# Mutating a nanobody against a bacterial HTH arsR-type domain-containing protein

Target sequence: MIMDLLAHKDYLRILKAVQRKPMRFGEIQKELGLNPAQVDRAMKYLRKGLWVVPRVVPSEKGRLLVEYEIGKRGAAFLRSFKIFSDDASQHQAELGADAVAELQSLLQ

Starting nanobody, numbered sequentially like the target: QVQLVESGGGLAQAGGSLRLSCAASGRTSSIDVFAWFRQPPGKEREFVAAGFLDSGTTYYADSVKGRFTISRDNAKNTVYLQMNSLKPEDTAVYYCAAFSNRFAIEPSNALYWGQGTQVTVSS

Modelled complex:
């Protein structure tokens, strides 16, 4: 459910990180400071929904590494959410500064 | 615990086809990837194909790409390897394996292995 993506900041953090570059499980852990259980739960959601897509990359000595890259759905969501967040900022007087700040914090 | 049971191996002629099956039973919730490996006579176990359960993404060794197809029947909890245009070099024991998405797809990281099924391709 798309609402689960919005409800879990670590899912959004991972999605944004993967948008910048393809990442392996261990890289996600290290760069975001997440433990294995947090990453595993997030990646099950993000992969199942095709927000991210796994790929196999051969390495030296014939190892087959698993990387995750942004999926079309994930990229479209991040573009749309930024547009929504920017538009909400233009209505700060009605929405309140606290609500706008919360929306913008989800994009950091 | 998960059990993997291969079937469908046997003798084939060059240019022929075989379809391998891998039936999974038990608690499969920790499995993210099913893969096929093979061990040719006198050689180390080598990667053949992998399929990711949720995305349907597949990946093939160069030596089998275009000839072999990995697929899955979710209702039967069964993974298949369709092997077409068989060559004598495809002769091996074929193993089904299960992986998590946390580690590289290599034999030492497999969560579970099947018993193996022999495929023999005569010229």
């Amino acid at each position: 459910m798309i609402m689960d993506l919005l409800a879990h900041k670590d899912y959004l953090r991972i999605l944004k990180a993967v948008q910048r570059k393809p990442m392996r499980f261990g890289e996600i852990q290290k760069e975001l400071g997440l433990n294995p259980a947090q990453v595993d739960r997030a990646m099950k959601y993000l992969r199942k929904g095709l927000w991210v897509v796994p790929r196999v990359v051969p390495s030296e000595k014939g190892r087959l590494l698993v990387e995750y890259e942004i999926g079309k759905r994930g990229a479209a969501f991040l573009r749309s959410f930024k547009i929504f967040s920017d538009d909400a900022s233009q209505h700060q007087a009605e929405l309140g500064a606290d609500a706008v700040a919360e929306l913008q914090s989800l994009l950091q | 615990q998960v059990q993997l049971v291969e079937s469908g191996g046997g003798l084939a002629q060059a240019g022929g086809s075989l379809r391998l099956s891998c039936a999974a039973s038990g608690r499969t919730s920790s499995i993210d990837v099913f893969a096929w490996f093979r061990q040719p006579p006198g050689k180390e176990r080598e990667f053949v194909a992998a399929g990711f359960l949720d995305s349907g993404t597949t990946y093939y060794a160069d030596s089998v790409k275009g000839r072999f197809t990995i697929s899955r029947d979710n209702a039967k909890n069964t993974v298949y390897l369709q092997m077409n245009s068989l060559k004598p070099e495809d002769t091996a024991v074929y193993y089904c394996a299960a992986f998590s998405n946390r580690f590289a797809i290599e034999p030492s990281n497999a969560l579970y292995w099947g018993q193996g099924t022999q495929v023999t391709v005569s010229s």

All structures and outcomes here are computational predictions of the binding interface, not measurements.

## S55T and Y59R

With S55T and Y59R installed, the binder is predicted to be about equivalent to its parent, the starting design. T55 keeps target P54 and adds R47 and L50. R59 hydrogen-bonds to the backbone of target V56 but gives up the tyrosine's contact with L64. Gains and losses may cancel, and neither mutation is kept.

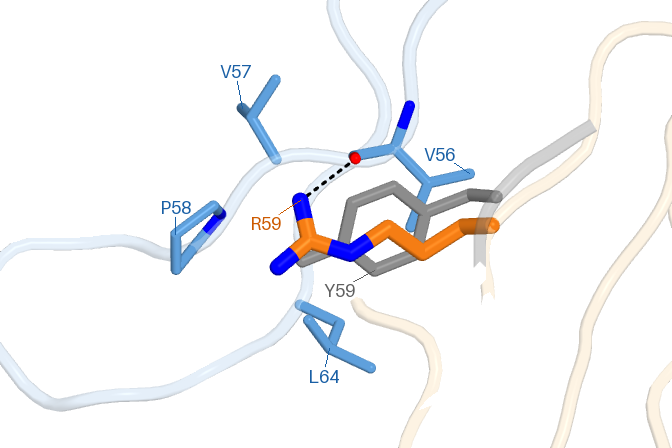
Y59R beside target V56, P58 and L64, with the old side chain gray, the new one orange and target residues blue. Each close-up shows one of several predicted models, with close polar atoms joined by dashes; the description keeps to bonds found in a majority of the models.

## Y59L and A104P

The predicted affinity with Y59L and A104P is severely compromised. In the parent, Y59 lies against target V56 and L64, and A104 against target L65. The mutant cannot be placed reliably, so contacts cannot tell us which mutation is responsible. The parent stays.

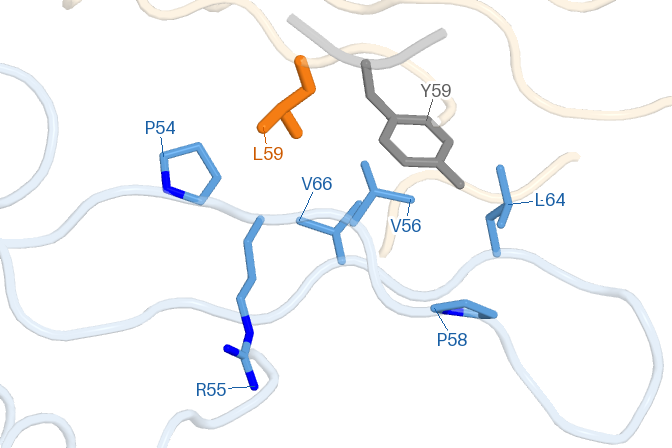
Y59L with target V56, P58 and L64.

## F52Y and I105L

The F52Y/I105L mutant, modelled with the target, is seemingly a much weaker binder. The parent's F52 covers target P54, V56 and V66, while its I105 meets V66 and bonds to the L64 backbone. Both mutations alter this hydrophobic contact, but without a dependable complex the cause remains open. Both are dropped.

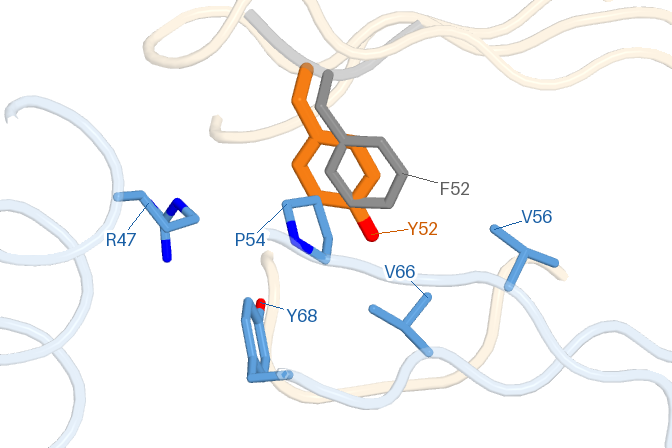
F52Y with target R47, P54, V56 and V66.

## S55M and T57M

With S55M and T57M installed, the binder is expected to prove inferior. M55 reaches target L50 and V53 as well as P54, but M57 only grazes that proline. Binder D54 also stops packing against target R47 and K48. The long methionines may unsettle CDR2, and the parent is retained.

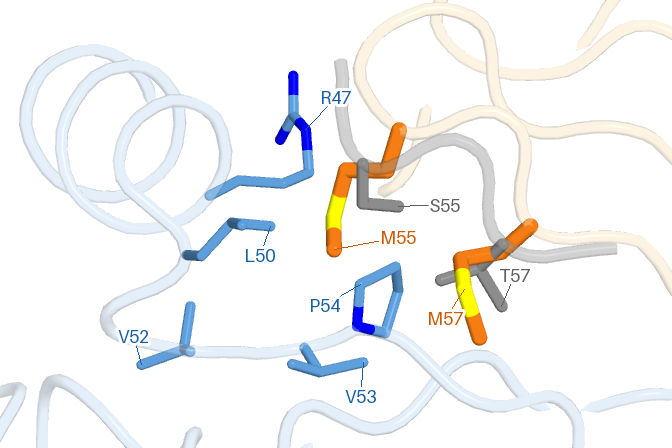
S55M and T57M near target L50, V53 and P54.

## F52L and E106Y

Computed affinity for F52L with E106Y falls sharply. The pair removes the aromatic ring over target P54, V56 and V66, along with the charge that pairs with target R63. Either loss could matter, but no trustworthy binding arrangement emerges. Neither mutation survives.

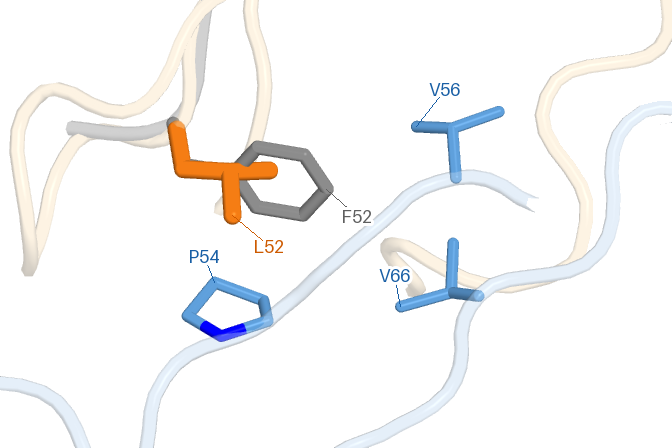
F52L laid onto the parent's pose, beside target P54, V56 and V66.

## N101E

The N101E mutant, modelled in the complex, appears to be a stronger binder. Glutamate preserves the asparagine's hydrogen bond and packing with target Y68, and also lies along target R47, forming a salt bridge. The added reach and negative charge probably explain the gain. This mutant becomes the parent.

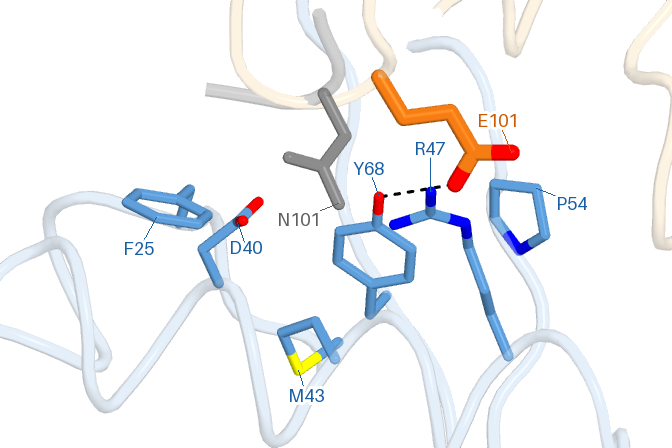
N101E with target D40, R47 and Y68.

## A104P

With A104P installed, the binder is predicted to perform much as before. Proline retains the contact with target L65 and adds R63, without evident benefit, so alanine stays. This tolerance casts suspicion on Y59L in the earlier pair, although the parent differs.

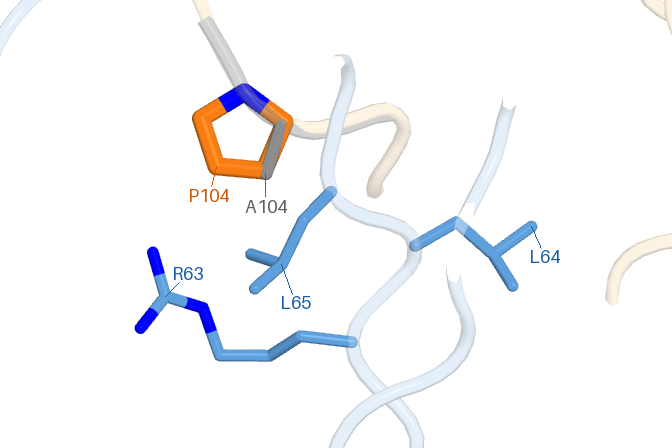
A104P beside target R63, L64 and L65.

## T57I

Predicted affinity for T57I is heavily compromised, and threonine stays. Isoleucine packs against target P54, which the parent's threonine only brushes, so the contacts do not explain the loss. The missing hydroxyl may matter: it bonds to the target's P54 backbone in the S55T/Y59R model.

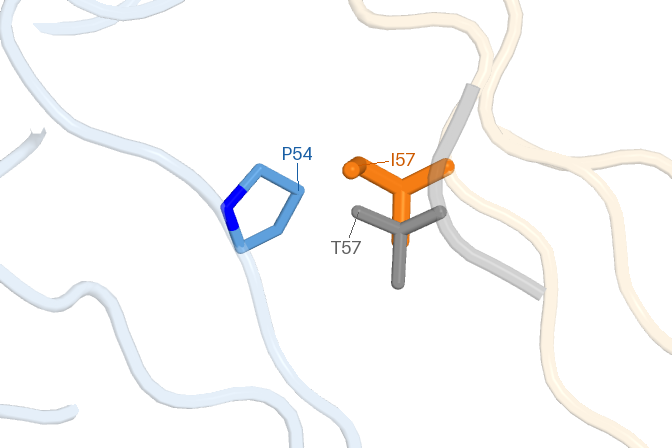
T57I next to target P54.

## F52W and S55V

In its modelled complex, the F52W/S55V mutant is seemingly a stronger binder. W52 keeps target P54, V56 and V66, and its larger ring extends to R47. V55 adds target R47 and L50 to the serine's P54 contact. Elsewhere, binder D32 gains a salt bridge to target K44. Fuller packing plausibly helps, though neither mutation can be credited alone. Both enter the parent.

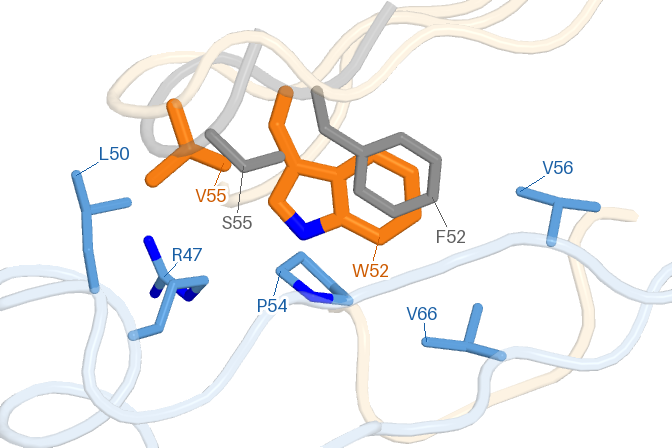
F52W and S55V with target R47, L50, P54, V56 and V66.

## D54K and T57S

With D54K and T57S installed, the binder is expected to prove far inferior. D54 forms a salt bridge with target R47, whereas the positively charged lysine finds no stable partner. S57 bonds to target P54 through its backbone but loses the threonine's packing. Charge reversal is a likely contributor, though not isolated here. Both are discarded.

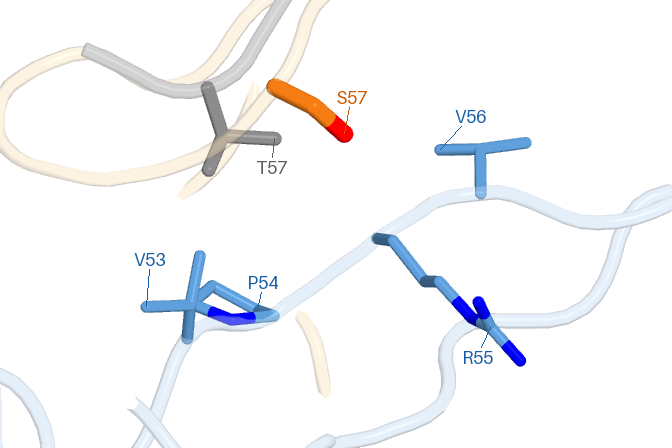
T57S beside target V53, P54, R55 and V56.

## Y59T and N109D

Computed affinity for Y59T with N109D is greatly reduced. Y59 spans target V56, P58 and L64, while threonine reaches only V56. N109 makes marginal contact with target R63, and aspartate establishes nothing lasting. Lost aromatic coverage seems the likelier cause. The parent is unchanged.

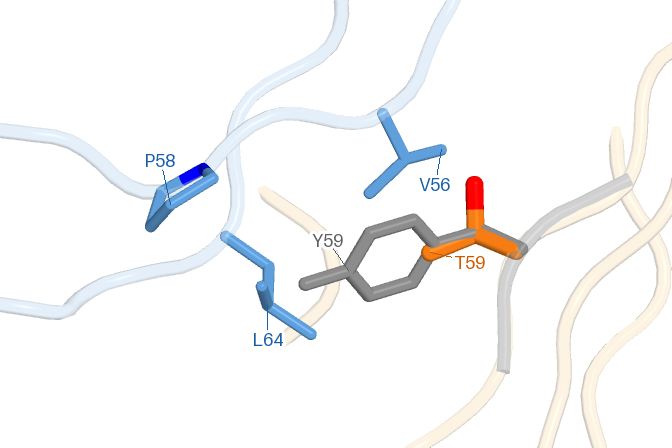
Y59T with target V56, P58 and L64.

## D32S, Y59R, E101L and E106N

The mutant carrying D32S, Y59R, E101L and E106N is, when modelled, seemingly a far weaker binder. It lacks acidic side chains that pair with target K44, R47 and R63, and swaps the tyrosine over L64 for a positive charge. Poorer charge matching is plausible, but its position on the target is too uncertain to confirm this. None is kept.

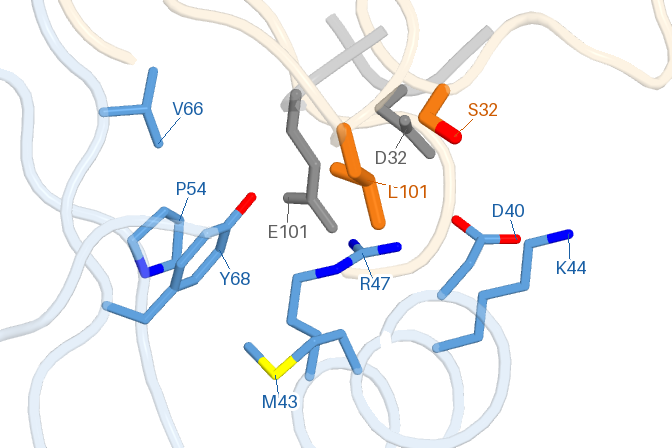
E101L and D32S with target D40, K44, R47 and Y68.

## E101D

With E101D installed, the binder is predicted to be roughly equivalent. The shorter aspartate stops packing along target R47 and sits near the like-charged D40. It nevertheless keeps the salt bridge to R47 and the hydrogen bond to Y68, which apparently suffice. The parent retains E101.

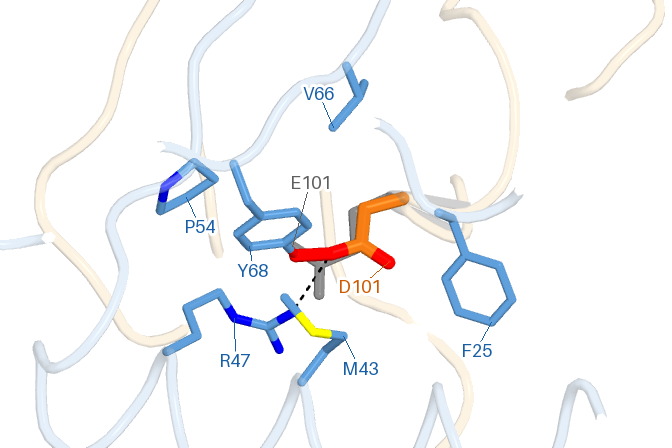
E101D near target M43, R47 and Y68.

## W52L and E101T

Predicted affinity for W52L with E101T is compromised. L52 touches only target P54, surrendering the tryptophan's contacts with R47, V56 and V66. T101 still hydrogen-bonds to target Y68 and picks up V66, but cannot form the R47 salt bridge. Either loss may contribute, and the parent stands.

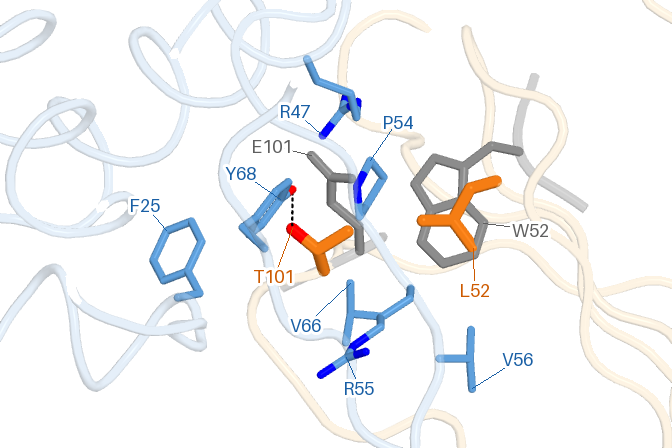
E101T and W52L with target R47, P54, V56, V66 and Y68.

## I31V, V33I, E101D and I105L

The mutant with I31V, V33I, E101D and I105L, modelled against the target, appears to bind more strongly. I33 newly reaches target V66. L105 keeps the isoleucine's contact with target V66 and backbone bond to L64, and adds V56. D101 holds target R47 and Y68, while position 31 makes no persistent contact before or after. Target K44 exchanges its salt bridge with binder D32 for a backbone hydrogen bond from S29.

Since E101D alone changes little, the extra hydrophobic packing is a reasonable explanation. All four mutations pass into the parent.

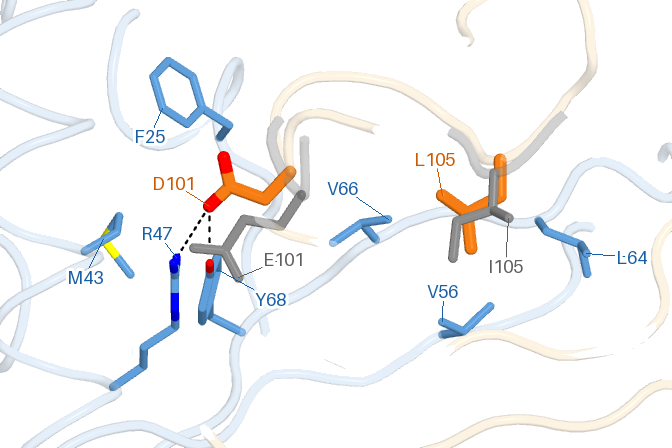
E101D and I105L with target R47, V56, L64, V66 and Y68.

## V55R and D101Y

With V55R and D101Y installed, the binder is expected to prove far inferior. R55 loses the valine's contacts with target R47 and P54. Y101 packs against target F25, M43, R47 and Y68 and hydrogen-bonds to D40, but forfeits the R47 salt bridge. Broader contact seemingly cannot offset removing an acid and adding a base around that arginine. Both are rejected.

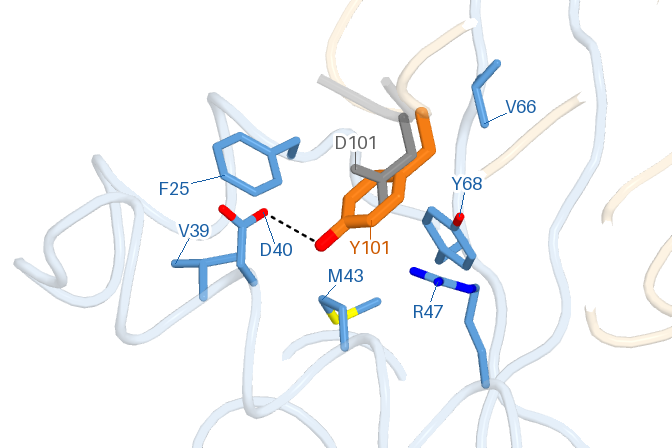
D101Y with target F25, D40, M43, R47 and Y68.

## The resulting design and what the target favors

The best design carries I31V, V33I, F52W, S55V, N101D and I105L. It is predicted to bind far better than the starting nanobody, with a confidently modelled interface.

Final sequence: QVQLVESGGGLAQAGGSLRLSCAASGRTSSVDIFAWFRQPPGKEREFVAAGWLDVGTTYYADSVKGRFTISRDNAKNTVYLQMNSLKPEDTAVYYCAAFSDRFALEPSNALYWGQGTQVTVSS

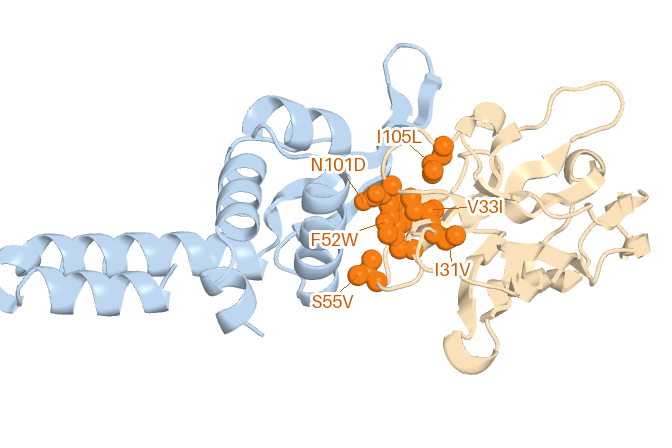
The final complex, with the target pale blue, the binder pale orange and the mutated side chains as orange spheres.

The predictions favor acidic binder residues around target R47: aspartate at 32 and 54, and either aspartate or glutamate at 101, where the side chain also bonds to target Y68. Binder E106 similarly matches target R63.

They also favor broad coverage of the target's hydrophobic P54, V56, L64 and V66. The binder supplies this with tryptophan at 52, tyrosine at 59, valine at 55 and aliphatic side chains at 33 and 105. Threonine is preferred at 57, where it can both pack and hydrogen-bond.

The predictions discourage bulkier nonpolar residues at binder position 57, small replacements for the rings at 52 and 59, positive charges at 54 or 55, and removal of the salt-bridging acids. Most of these warnings rest on combined mutations, so they are firmer as a pattern than for any single position.